Client: My target is the bacterial tyrosine recombinase XerC: MFQSFGGERMKQAKVLSSEELKRVMAICASMQNGKRNRLMLMLSHYAGMRVGEIASLKWADVLDREHKPKAMFYLKAENTKAKEARQVHLNAKLQKELSTYWAQLDRWRAPDRPVIESQKGGHFTANSMVQAFARVFDAAGIEDASSHSGRRWFITRMAHAGISPKVIMELAGHKQLTTTQRYIDVSDEQKRSAVEVL

My starting minibinder is: HLTPKERRRRNLAESLDALLALLFRADEPDSPFTEADKATFMRLFAATLIDLEEHDDGDPPAEDDFTDAQVEELHRQVMAEYRRVQ

Consultant: Every structure and binding effect here is predicted by evaluating computer-modelled interfaces, and none is measured.

Client: In the first step, does the binder substitution L49K help or hurt?

Consultant: It hurts predicted binding badly. L49, on helix 2, nestles against the target's I155, M169 and H174. With lysine, no reliable bound arrangement emerges, probably because burying a charge in that largely nonpolar patch is costly.

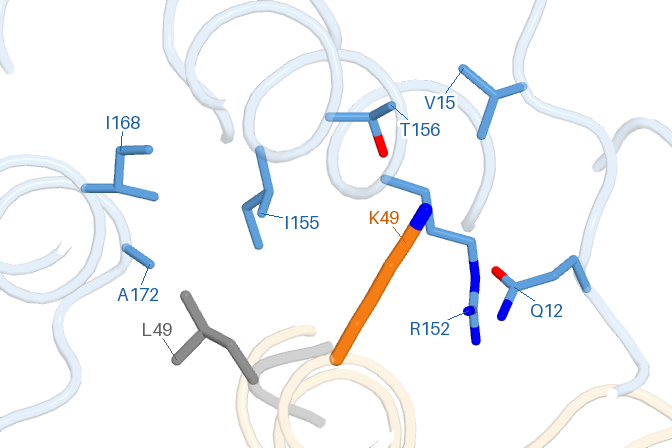
L49K laid onto the earlier pose near target I155, I168 and A172, with the old side chain gray, the new one orange and target residues blue. Throughout, dashed lines are the polar contacts of just the one model drawn; the text counts only contacts that most of the models share.

Client: Is the F45N variant better, worse, or the same as the running best?

Consultant: Far worse, by prediction. F45, also on helix 2, rests on the target's P165 and M169, which asparagine only grazes. The binder's M42 also loses target A159 and P165. This surface seems to need a large hydrophobic side chain.

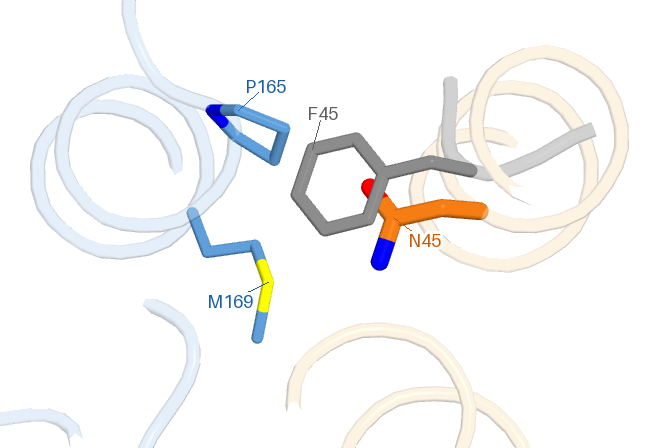
F45N beside target P165 and M169.

Client: What do D37L and D59Y together do to the interaction?

Consultant: They are predicted to loosen it greatly. Beforehand, D37 on helix 2 touches target M1, and loop residue D59 touches target H148. The variant cannot be placed with confidence, so contacts cannot tell us which substitution is responsible.

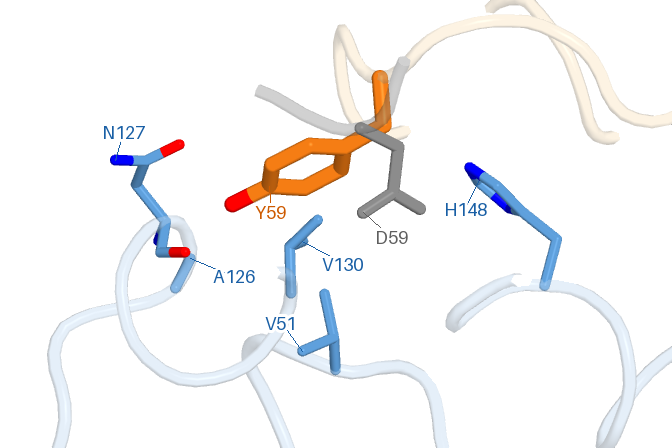
D59Y near target N127, V130 and H148.

Client: In which direction does A13E shift affinity?

Consultant: Upward; predicted affinity rises. A13, on helix 1, has no consistent contact, whereas the longer glutamate reaches target L177. The binder's L20 and E54 also pick up target K166 and H148, respectively, though its T40 leaves target F2. The extra reach may explain the gain, and A13E joins the running best.

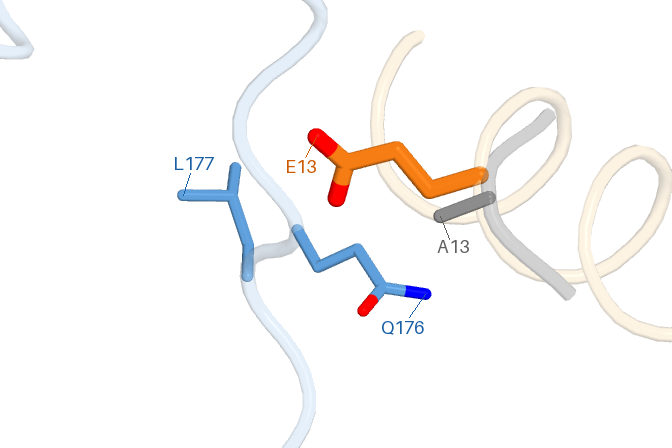
A13E beside target Q176 and L177.

Client: Is binding lower or higher after L49V with Q77L?

Consultant: Much lower, as modelled. Valine keeps target I155 and H174, adding a backbone hydrogen bond to the latter, but no longer reaches M169. On helix 3, leucine retains target F2 and F5 but loses glutamine's hydrogen bond to the Q3 backbone. Either loss could matter.

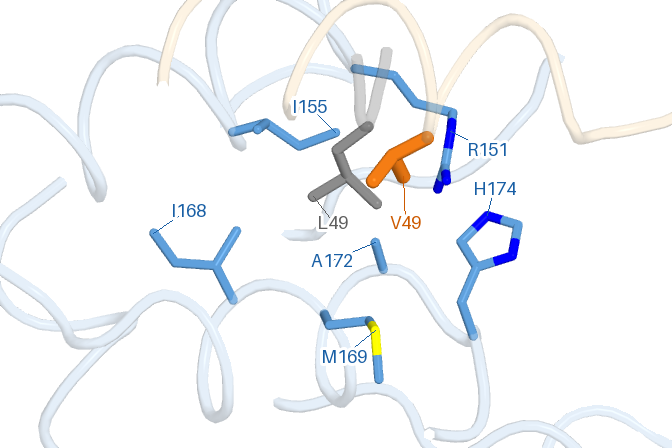
L49V among target I155, M169 and H174.

Client: Does F24E help or hurt?

Consultant: It helps predicted binding. F24, on helix 1, leans on target Y183, while glutamate instead forms a salt bridge with target K166. Pairing with that positive charge apparently suits this spot better than aromatic packing. The running best now carries A13E and F24E.

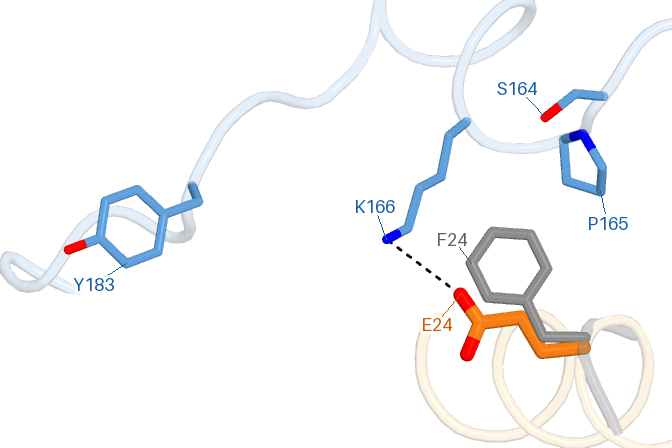
F24E with target P165, K166 and Y183.

Client: How does L16V compare with that running best?

Consultant: It is predicted to be worse. L16, on helix 1, spans the target's M169 and H174, but valine merely brushes M169. Although the binder gains polar contacts elsewhere, they apparently cannot make up for the shorter side chain.

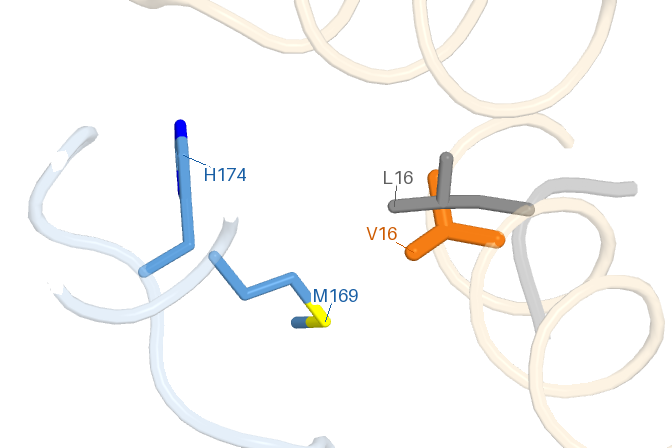
L16V beside target M169 and H174.

Client: Tell me what A62D does to the interaction.

Consultant: It loosens the modelled interaction. This loop position trades packing against target H148 for a salt bridge with target R152, and the binder's L16 slips off target H174. The new charge pair may not repay the lost packing and the cost of stripping water from aspartate.

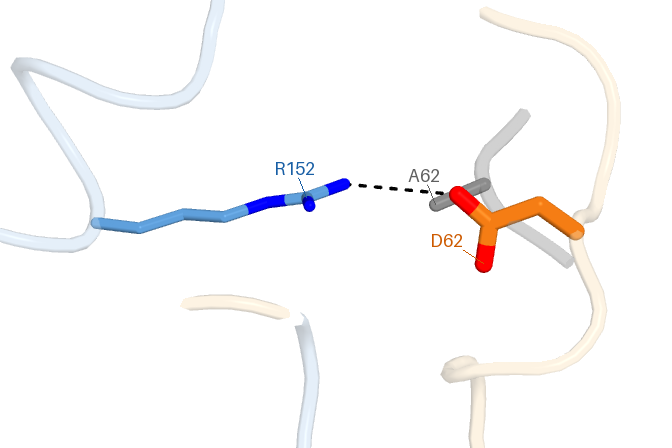
A62D near target R152, with the old binder laid onto the new pose.

Client: Which way do M42F and Q70V move affinity?

Consultant: Downward; affinity is expected to drop. On helix 2, phenylalanine keeps methionine's contacts with target A159 and P165 and adds G162. Position 70, on helix 3, touches target F5 either way. The binder's F33, E54 and F66 lose contacts, suggesting a disturbed fit that cannot be pinned on either substitution.

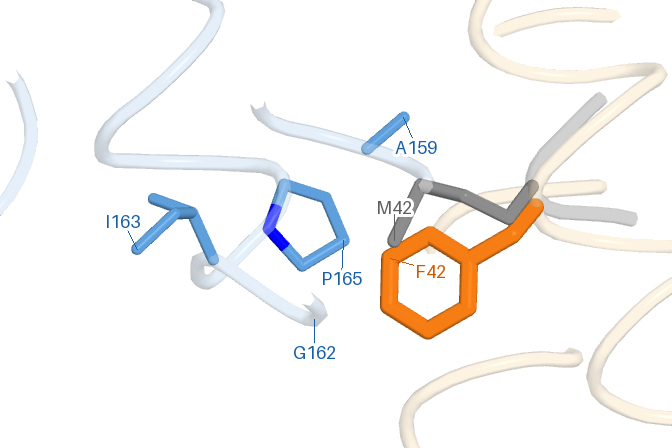
M42F near target A159, G162 and P165.

Client: Is binding lower or higher with A46G and A62L?

Consultant: Far lower, in the prediction. A46, on helix 2, lightly touches target I155 and A159, and glycine grazes only I155. Leucine at 62 stays against target H148. Glycine might destabilize the helix, or leucine might crowd the loop, but this step does not separate them.

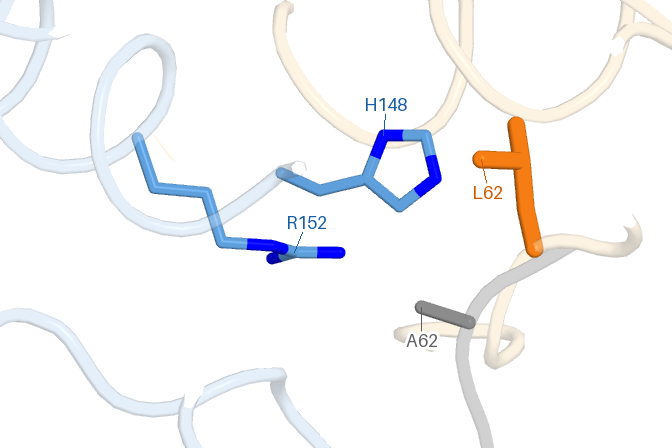
A62L beside target H148 and R152.

Client: Does D64P with L74M help or hurt?

Consultant: Neither; predicted binding stays about level. Proline gives up the loop aspartate's contacts with target A13, K14 and R152, while the binder's D65 takes up a salt bridge to R152, perhaps compensating. Position 74, on helix 3, moves from target M10 to F5. Neither substitution is kept.

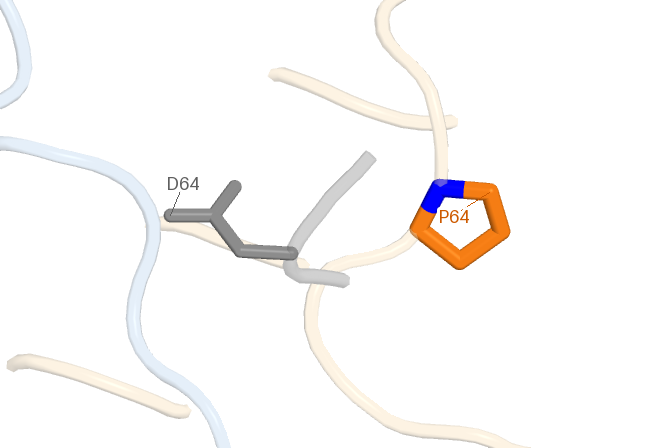
D64P, with the old binder laid onto the new pose and no target residue near enough to draw.

Client: Is D65I better, worse, or the same as the running best?

Consultant: About the same, as computed. D65, in the loop, has no stable partner in the running best, and isoleucine only skims target Q12 and R152. The binder's E63 gains contacts while its F66 loses target M10, so the changes may cancel. The running best stands.

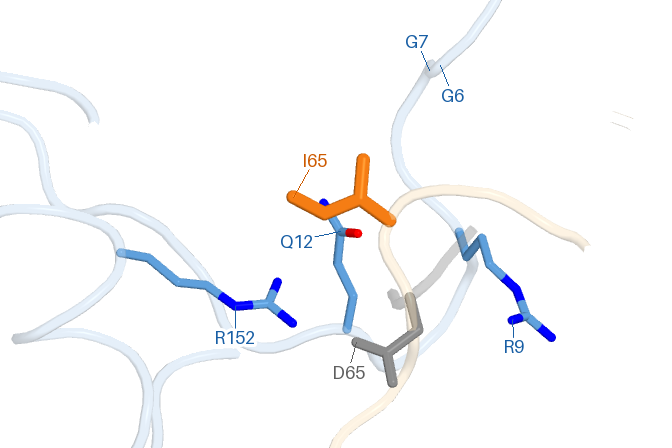
D65I near target R9, Q12 and R152.

Client: What effect do E13W and F41Y have on the interaction?

Consultant: They are expected to loosen it. In the running best, E13 hydrogen-bonds to target H174 and lies against L177, whereas tryptophan makes only glancing contacts. On helix 2, tyrosine keeps target F2 but loses M1. The binder's L16 and L52 also leave target H174. Either substitution could be responsible.

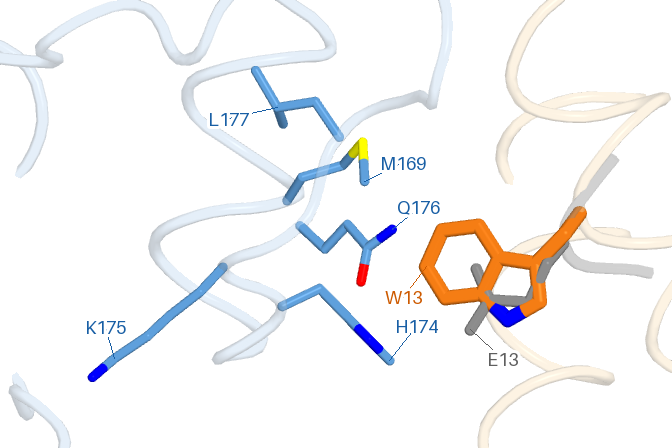
E13W among target M169, H174, Q176 and L177.

Client: Predict the direction in which I50D shifts affinity.

Consultant: Sharply downward, by prediction. I50, on helix 2, sits against the target's R152 and I155. Aspartate forms a salt bridge with R152 but abandons I155, which suggests that hydrophobic coverage matters more here than charge pairing.

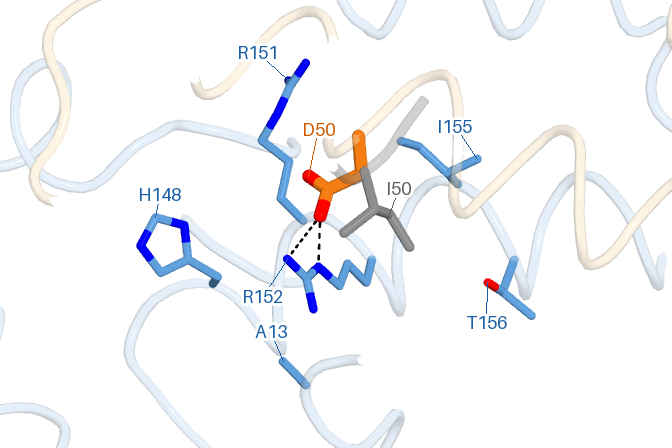
I50D near target R151, R152 and I155.

Client: Is binding lower or higher after L52K?

Consultant: Computed binding is much lower. L52, on helix 2, rests on target H174, and lysine keeps that contact and adds a hydrogen bond, so the local contacts do not explain the drop. The binder's E54 and Q70 lose packing elsewhere, and a positive charge may be unwelcome near the target's arginines.

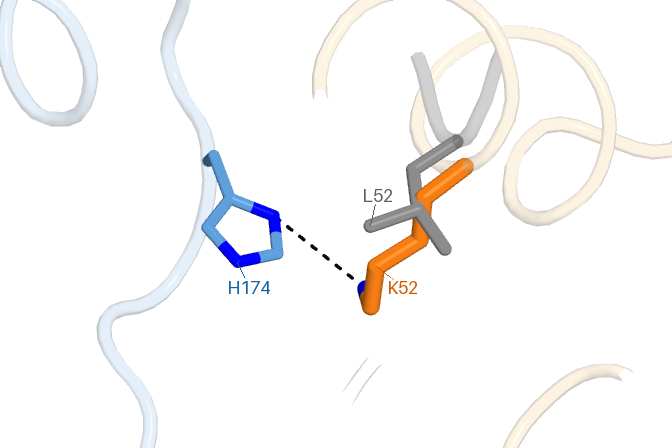
L52K beside target H174.

Client: Does D64A with D65I help or hurt?

Consultant: It helps predicted binding, and the pair joins the running best. Alanine gives up target A13, the K14 backbone hydrogen bond and the R152 salt bridge, and just brushes K11. Isoleucine now settles on target M10, and the binder's E63 backbone hydrogen-bonds to target R152. Since D65I alone is neutral, D64A makes the difference in this pairing, perhaps by letting the loop bring isoleucine into place.

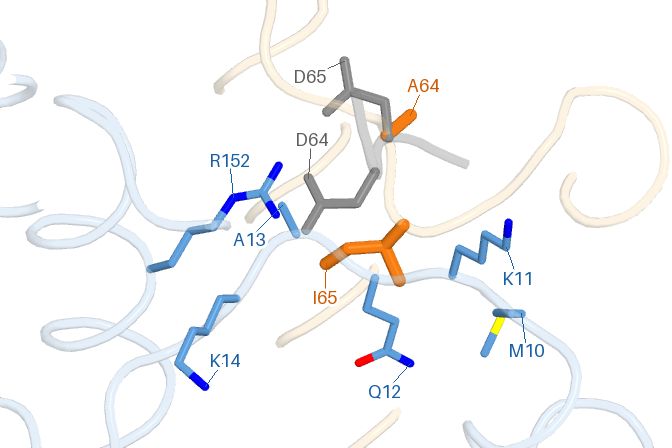
D64A and D65I with target M10, K11, A13, K14 and R152.

Client: Which design is best overall?

Consultant: The one carrying A13E, F24E, D64A and D65I, which has a confidently modelled interface and is predicted to bind far better than the start.

Its sequence is: HLTPKERRRRNLEESLDALLALLERADEPDSPFTEADKATFMRLFAATLIDLEEHDDGDPPAEAIFTDAQVEELHRQVMAEYRRVQ

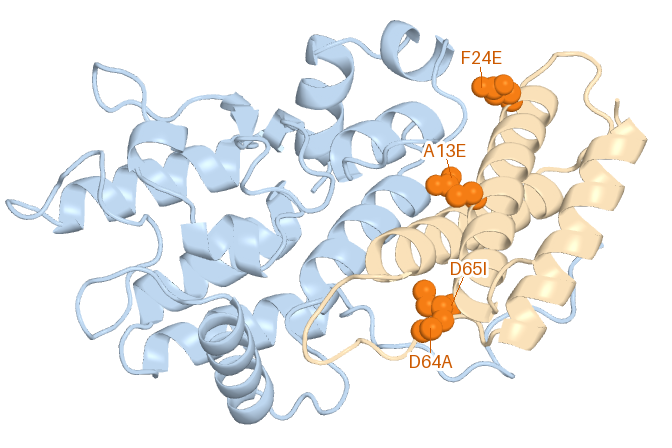
The whole final complex, with the target pale blue, the binder pale orange and side chains that differ from the start as orange spheres.

Client: What does this target want from a binder?

Consultant: The predictions favor a hydrophobic core on helix 2, with F45, L49 and I50 covering the target's I155, P165 and M169, and L52 against its H174. On helix 1, position 16 does better with leucine's reach than with valine. In the final model, the binder's F41, L44 and helix 3 also enclose target F2 and F5, and its E53 pairs with target R50 and R151, though no step isolates those contacts.

Around that core, the predictions favor glutamate at binder positions 13 and 24, facing target H174 and K166, and a small residue at 64 together with a hydrophobic one at 65, facing target M10. They disfavor polar or charged replacements in the core, as well as aspartate at 62, even where these offer a new salt bridge or hydrogen bond.